Student: The target is a DUF4275 family protein from Roseobacteraceae: MSLKKIQIESLLSEHEVDFSPVQSNESEQFKRLWLVAYAARVKKETGVWIHNRFRWHGFSYGFQSAVSGSDALTAYQSQWQAPYVIFDEEDTWAYHCTSEKYPDLTSSRADIYVAHHNMKWTMVFTHEQPHIGPYLAFKSKNVD

The starting minibinder is: MAREILDSLFEIYEGAEDAGELADSFKEAARESKSLLTRFIAAALYGMLIDADENGLSEDDALEDVEDFLRDLQDVDEEFRAEQQ

The predicted pose of the binder on its target:
Amino acid sequence: MSLKKIQIESLLSEHEVDFSPVQSNESEQFKRLWLVAYAARVKKETGVWIHNRFRWHGFSYGFQSAVSGSDALTAYQSQWQAPYVIFDEEDTWAYHCTSEKYPDLTSSRADIYVAHHNMKWTMVFTHEQPHIGPYLAFKSKNVD
Amino acid sequence: MAREILDSLFEIYEGAEDAGELADSFKEAARESKSLLTRFIAAALYGMLIDADENGLSEDDALEDVEDFLRDLQDVDEEFRAEQQ
Repeated sequence: MSLKKIQIESLLSEHEVDFSPVQSNESEQFKRLWLVAYAARVKKETGVWIHNRFRWHGFSYGFQSAVSGSDALTAYQSQWQAPYVIFDEEDTWAYHCTSEKYPDLTSSRADIYVAHHNMKWTMVFTHEQPHIGPYLAFKSKNVD
Repeated sequence: MAREILDSLFEIYEGAEDAGELADSFKEAARESKSLLTRFIAAALYGMLIDADENGLSEDDALEDVEDFLRDLQDVDEEFRAEQQ
């Protein structure tokens, strides 16, 4: 479930987010950086970087630790203010963002990935909420 | 991932004599690169080195972690390029 550019831009404006598009040749690479930061265990254990179509299955199947549900939303909104990148599952857009508050994008009913600008944390909204997600995860090292 | 970005980051890694010099080089890349992606990758690598030092990892382990991250970036690029073929 992916939003079109006009829809996500409208949603970001409603949440008072300052955003600029990531260049298309770089947006794919941001999504790959996310995988290295948050899905290395998925690759190690399953042989592929994306298990079962959705990046967030790395959390729902338990490959990587995450806070889930309302606790995830609370912790996400408590994170220290920093720039972030937001992108979709379908690889159609990405935005570099700043805002006073981190937006709660649950109402979009879309799969949306929010990442701290140096990957310290990621917040993931899923189209299957409230049954699955949202997830907040912190970068962990994959040394084994 | 643009091959030039990864090649540049690997050159920084291979050229540094120790973790401190490497951290300084990644910090500089994180501040000065015109590529937003390069700044993000360099910032993540710098943070890894700082975290490693604060957690008491040996220099060799910290450098290995940096190399593993770079090789994972290379691997994810290759996997998705193969899927497009």

Tutor: None of these binders has been made or tested, so all structures and outcomes are predictions.

Student: Does L36F/F40Y/E79K improve, impair or maintain binding?

Tutor: It likely impairs it severely. In the parent sequence, Leu36 touches the target's Phe30, Phe40 nestles among its Phe30, Leu33, Val85 and His117, and Glu79 pairs with its Lys43. Burying a hydroxyl and reversing a charge could both hurt, but the mutant cannot be placed reliably.

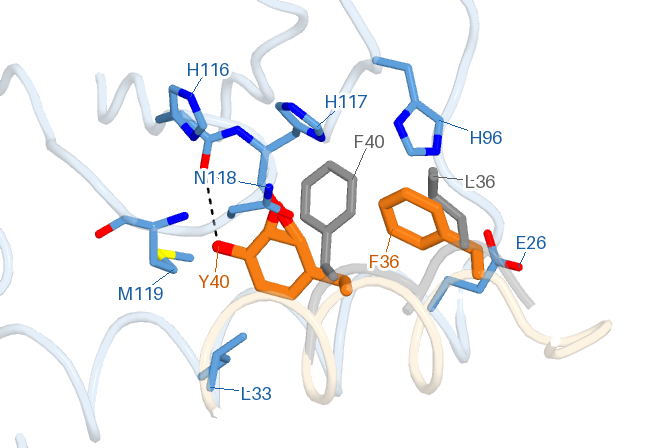
F40Y and L36F near target Leu33, His96 and His117, with old side chains gray, new ones orange and target residues blue. Here and below, any dashes link polar atoms that lie close in one sampled model; the text goes by what most predictions agree on, which may be fewer bonds.

Student: Were the binder to carry F69Y/D72W/F80E, how would it fare?

Tutor: Likely far worse, with no dependable binding position. These helix 4 residues normally cover the target's Leu33, Leu35, Val36, Trp49 and Ile50. That greasy surface may resist the extra bulk, or a charge replacing the binder's Phe80.

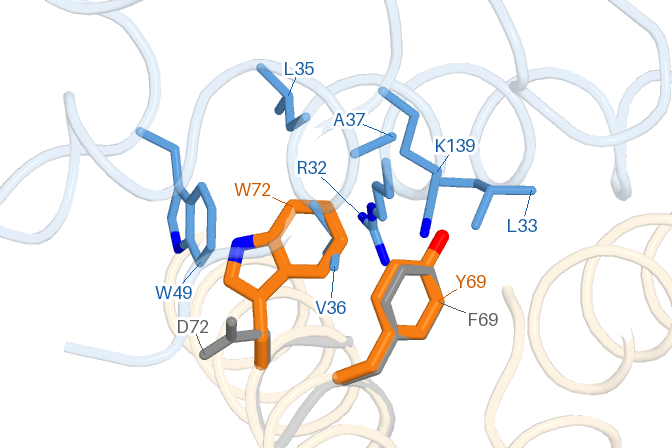
D72W and F69Y, laid onto the parent's pose, near target Leu33, Val36 and Trp49.

Student: Does M1Y/F80D reduce affinity?

Tutor: Yes, predicted affinity falls sharply, and the new contacts are uncertain. The parent's Met1 makes a backbone hydrogen bond with target Gln29, while Phe80 rests against target Leu35, Trp49 and Ile50. A short, charged aspartate seems a poor substitute for that ring.

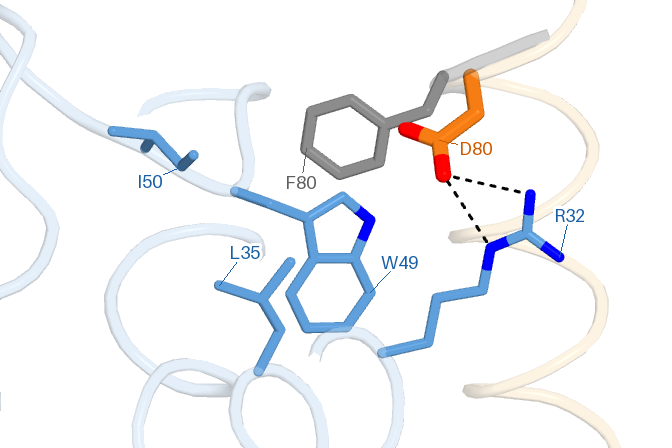
F80D near target Leu35, Trp49 and Ile50.

Student: Does M48F/D65E/E79D weaken the interaction?

Tutor: Yes, it is expected to, though no clear pose emerges. The binder's Met48 and Asp65 only graze the target. Asp79 keeps the charge of Glu79 but may be too short to pair well with target Lys43.

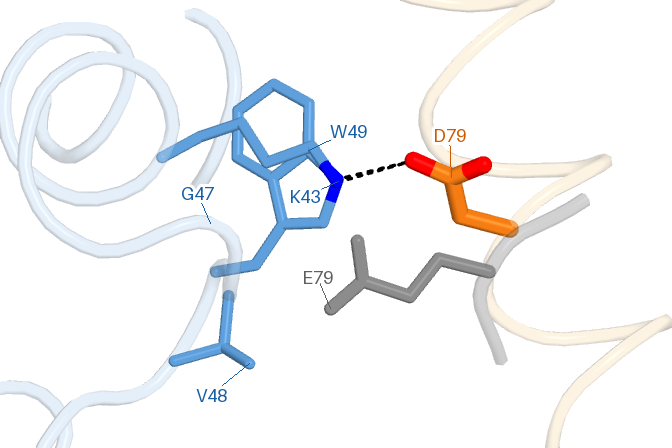
E79D near target Lys43 and Trp49.

Student: What is your estimate for D75F/F80D?

Tutor: Binding is likely much impaired, and the placement is unreliable. Phenylalanine cannot reproduce the salt bridge from binder Asp75 to target Lys43, or its hydrogen bond to target Trp49. Position 80 again trades a hydrophobic ring for an acid.

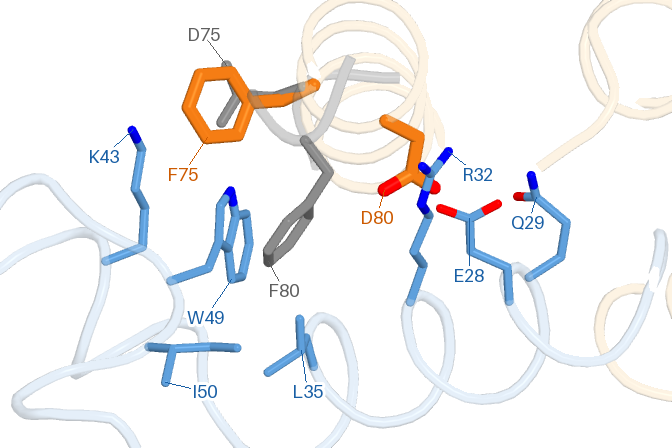
F80D and D75F, laid onto the parent's pose, near target Leu35, Lys43 and Trp49.

Student: How would D65I/D72S fare against the parent sequence?

Tutor: Likely far worse. The binder's Asp72 lies against target Val36 and Trp49, while Asp65 hardly reaches target Val143. Without a trustworthy pose for the mutant, these contacts don't explain so large a drop.

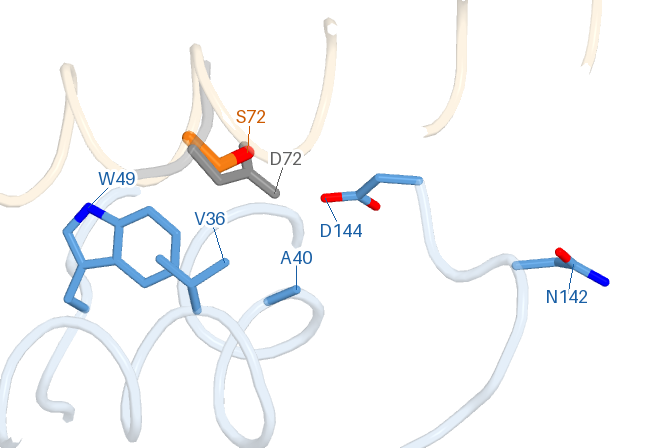
D72S near target Val36, Ala40 and Trp49.

Student: Does D77E/E79L/Q84E lower affinity?

Tutor: Yes, a steep loss is predicted, with the binding position unresolved. The parent's Asp77 and Glu79 form salt bridges with target Arg32 and Lys43, and its Gln84 hydrogen-bonds to target Glu28. Leucine cannot form a salt bridge, and the new Glu84 may repel Glu28.

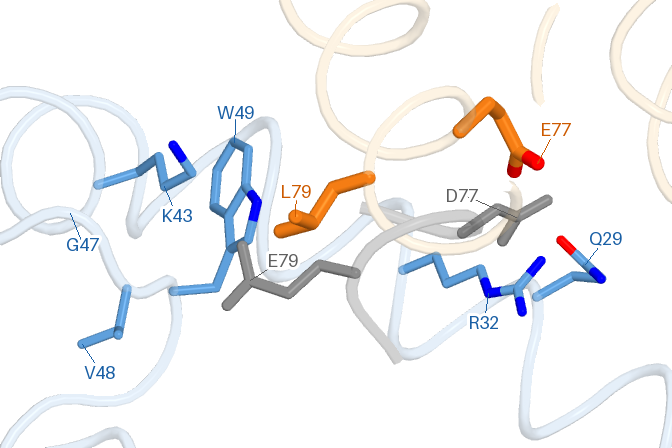
D77E and E79L near target Arg32, Lys43 and Trp49.

Student: Does L36F/M48I weaken the interaction?

Tutor: No, the modelled interaction is essentially unaffected. Binder Phe36 keeps contact with target Phe30 and adds His96, while Ile48, like methionine, only brushes target Lys139. This suggests F40Y or E79K caused the first mutant's trouble. The parent sequence stays.

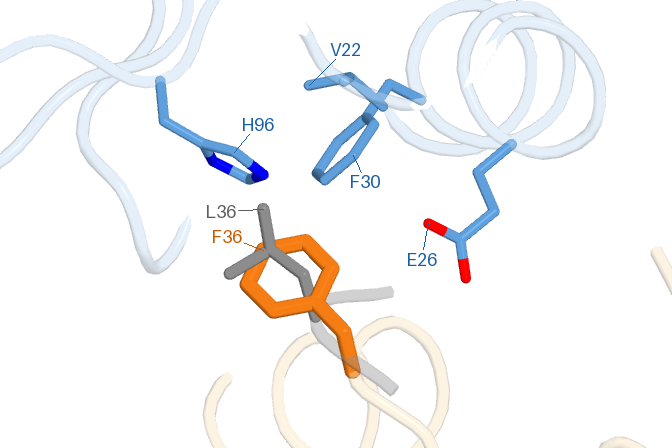
L36F near target Phe30 and His96.

Student: Does L37V/M48I/R81E improve, impair or maintain binding?

Tutor: It likely improves it, and this becomes the parent sequence. Binder Val37 keeps leucine's contacts with target Glu26, Gln29 and Phe30, Ile48 makes no lasting contact, and Met1 loses its hydrogen bond. R81E removes a positive charge beside target Arg32, so relieved repulsion is a plausible cause, though no mutant isolates it.

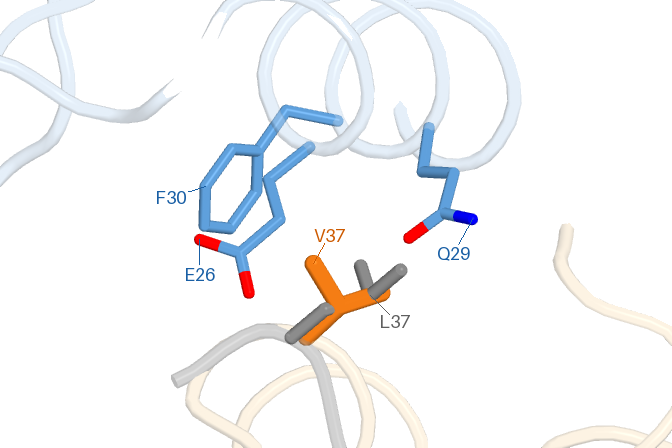
L37V near target Glu26, Gln29 and Phe30.

Student: Were the binder to carry D51Y/D75E, how would it compare?

Tutor: Likely worse. Binder Tyr51 reaches target Ser140, and Glu75 still pairs with target Lys43, but the hydrogen bond to target Trp49 passes to Glu79. The binder's Leu36 and Val37 leave target Phe30, and its Val76 leaves target Leu35, suggesting a looser fit.

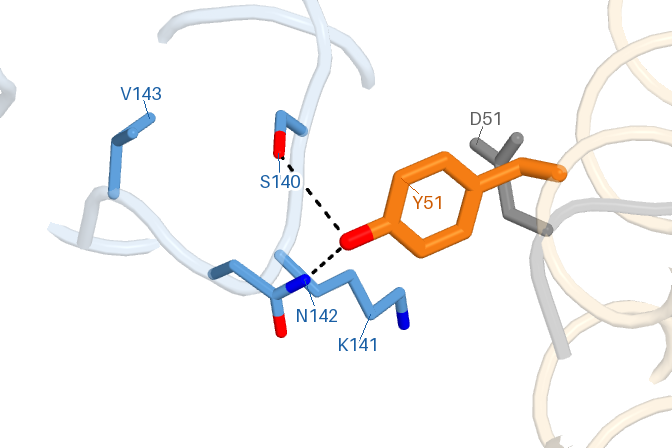
D51Y near target Ser140 and Lys141.

Student: Does V37F/D51S reduce affinity?

Tutor: Yes, computed affinity drops greatly. Binder Phe37 retains target Gln29 and Phe30 but loses Glu26, and Ser51 just skims target Ser140. The ring may be too bulky here, although the contacts change little for such a loss.

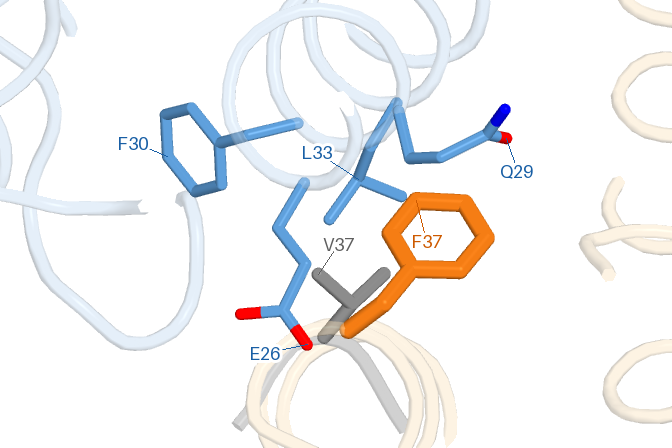
V37F near target Glu26, Gln29 and Phe30.

Student: Does L36R/L73A weaken the interaction?

Tutor: Yes, it is predicted to be much weaker, with no convincing pose. Arginine brings charge to a position that rests on target Phe30. Alanine removes most of the side chain with which binder Leu73 covers target Leu33 and Val36. Both probably cost hydrophobic packing.

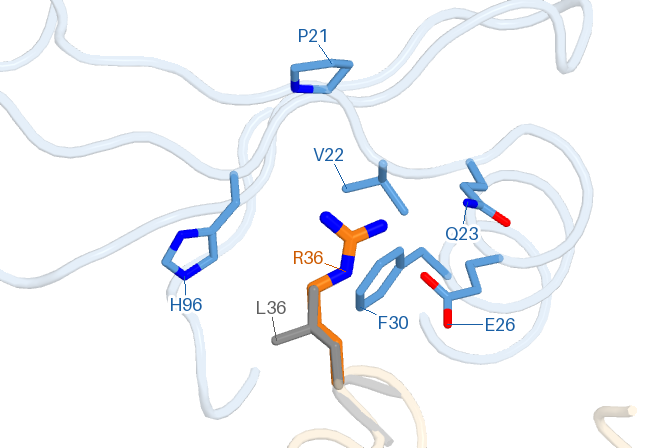
L36R, laid onto the parent's pose, near target Glu26, Phe30 and His96.

Student: What effect on binding would you estimate for I41T/L57E?

Tutor: Likely an improvement, and both mutations join the parent sequence. Binder Thr41 touches target Leu33 as isoleucine does. Glu57, in a binder loop, now comes within faint contact of target Lys141. Charge attraction may help, but the contacts don't settle which mutation matters.

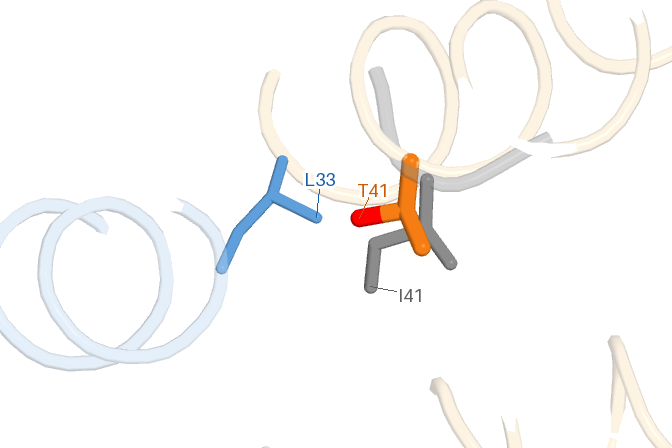
I41T beside target Leu33.

Student: How would the binder fare with L36S/E79P?

Tutor: Likely worse than the parent sequence. Position 36 swaps packing against target His96 for a hydrogen bond to Glu26. Proline gives up binder Glu79's links to target Lys43 and Trp49. It may also distort helix 4, since binder Phe80 and Gln84 lose contacts too.

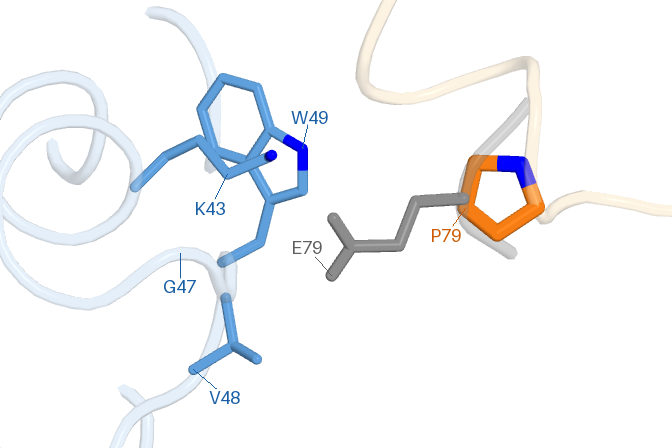
E79P near target Lys43, Val48 and Trp49.

Student: Does F40E/T41N/A43T reduce affinity?

Tutor: Yes, the expected loss is large, and the mutant has no reliable placement. The parent's Phe40 sits among target Phe30, Val85, His96 and His117, where burying an acid is probably costly. The other mutations may disturb packing against target Leu33 and Asn118.

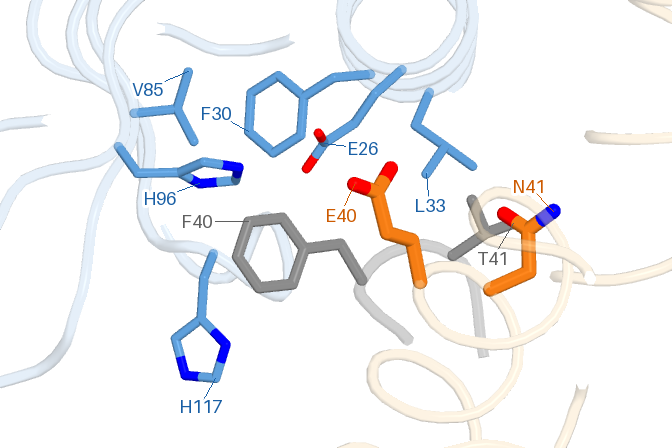
F40E and T41N near target Phe30, Leu33, Val85 and His117.

Student: Does N55S/F69Y weaken the interaction?

Tutor: Yes, it likely weakens it greatly. Binder Tyr69 keeps target Val36 but loses Leu33, and Ser55 gives up a marginal contact with target Lys141. The binder's Phe40, Ala43 and Gln84 also lose contacts, so the added hydroxyl may unsettle the wider fit.

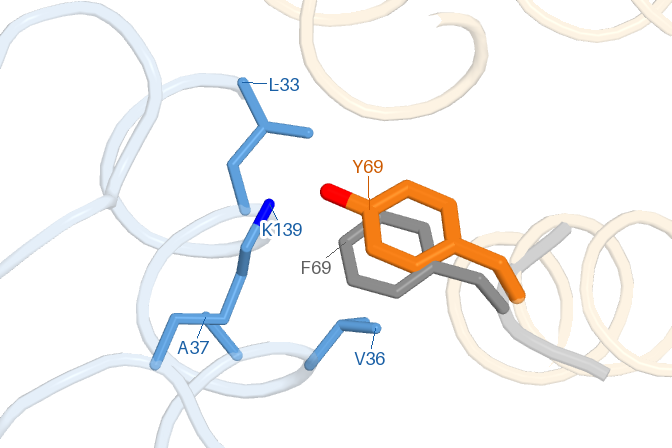
F69Y near target Leu33, Val36 and Ala37.

Student: Does A44F/F80L improve, impair or maintain binding?

Tutor: It likely impairs it. Binder Phe44 keeps target Met119 and adds Ala37 and Lys139, while Leu80 moves from target Leu35, Trp49 and Ile50 to Lys31 and Arg32. Binder Leu73 shifts from target Leu33 to Arg32, and binder Gln84 loses its hydrogen bond. The new ring may act as a wedge.

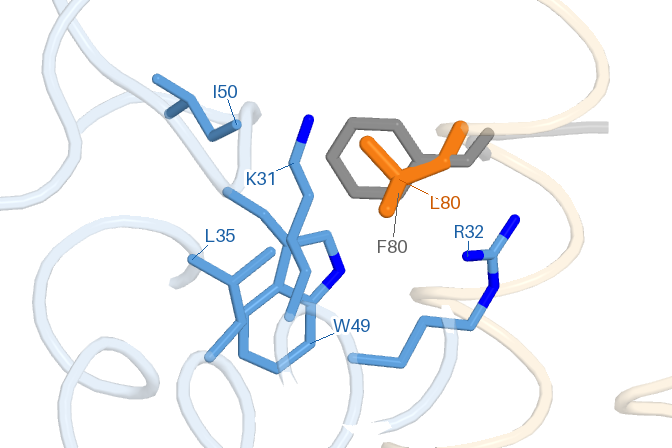
F80L near target Lys31, Arg32, Leu35 and Trp49.

Student: Were the binder to carry G47A/F80M, how would it fare?

Tutor: Likely far better, and it becomes the parent sequence. Unlike glycine, binder Ala47 touches target Asn118, and it may steady helix 3. Met80 lies along target Lys31 and Arg32, Phe40 gains target Tyr84, and Leu73 leaves target Leu33. Leu80 has the same partners as Met80 in a poorer mutant, so that move alone cannot explain the gain.

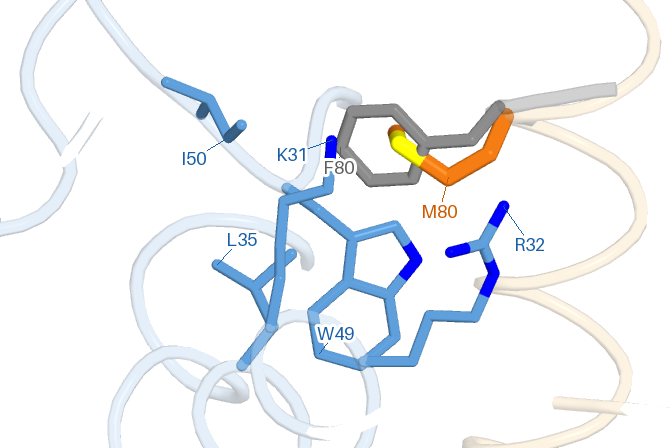
F80M near target Lys31, Arg32, Leu35 and Trp49.

Student: Does Y46N/D72G/D77N reduce affinity?

Tutor: No, predicted affinity is about the same, and the parent sequence stays. Binder position 46 remains off the interface, and Asn77 replaces a salt bridge to target Arg32 with a hydrogen bond. Gly72 nearly loses target Val36 and Trp49, perhaps offset by Phe69 reaching target Ala37 and Asp75 settling against target Trp49.

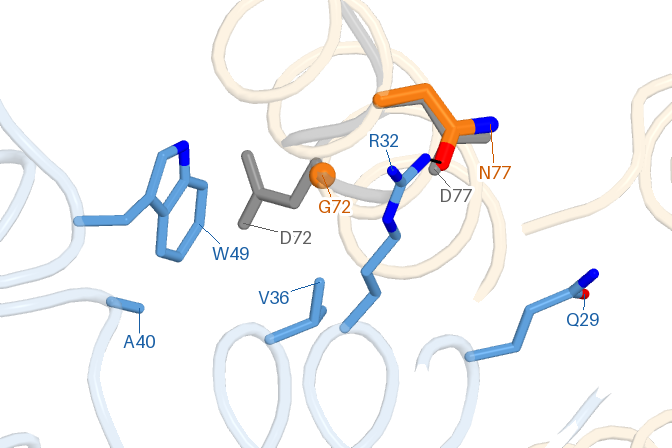
D72G and D77N near target Arg32, Val36 and Trp49.

Student: Which design comes out best overall?

Tutor: The one carrying L37V/I41T/G47A/M48I/L57E/F80M/R81E, predicted to bind far better than the start: MAREILDSLFEIYEGAEDAGELADSFKEAARESKSLVTRFTAAALYAILIDADENGESEDDALEDVEDFLRDLQDVDEEMEAEQQ

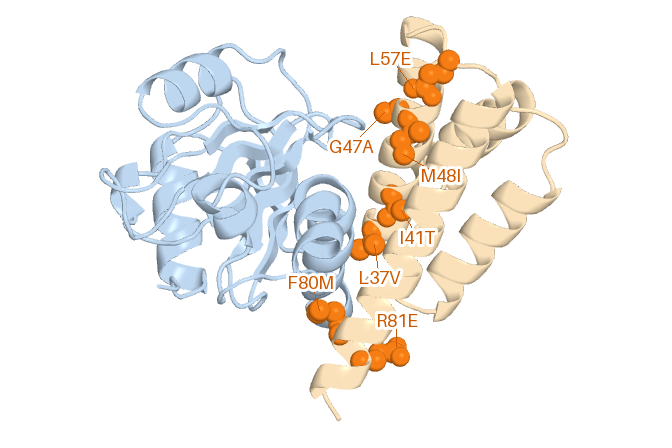
The final complex, with the target pale blue, the binder pale orange and side chains that differ from the start as orange spheres.

Student: What does this target want from a binder?

Tutor: The predictions favor a hydrophobic center edged with acids. On binder helix 3, Phe40 sits among target Phe30, Tyr84, Val85, His96 and His117. It is supported by leucine or phenylalanine at 36, compact Val37 and Thr41, and alanines at 43, 44 and 47 facing target Asn118. On helix 4, Phe69, Leu73 and Val76 cover the area around target Val36, with flexible, nonpolar Met80 beyond.

At the edges, binder Asp75 and Glu79 engage target Lys43 and Trp49, binder Glu57 and Asp65 pair with target Lys141, and binder Asp77 meets target Arg32. Positions 72 and 77 tolerate some change.

The predictions argue against acids at 40 or 80, tyrosine at 40 or 69, large rings at 37 or 44, positive charge at 81, and replacing Asp75 or Glu79. Because every mutant combines mutations, each of these preferences remains an inference.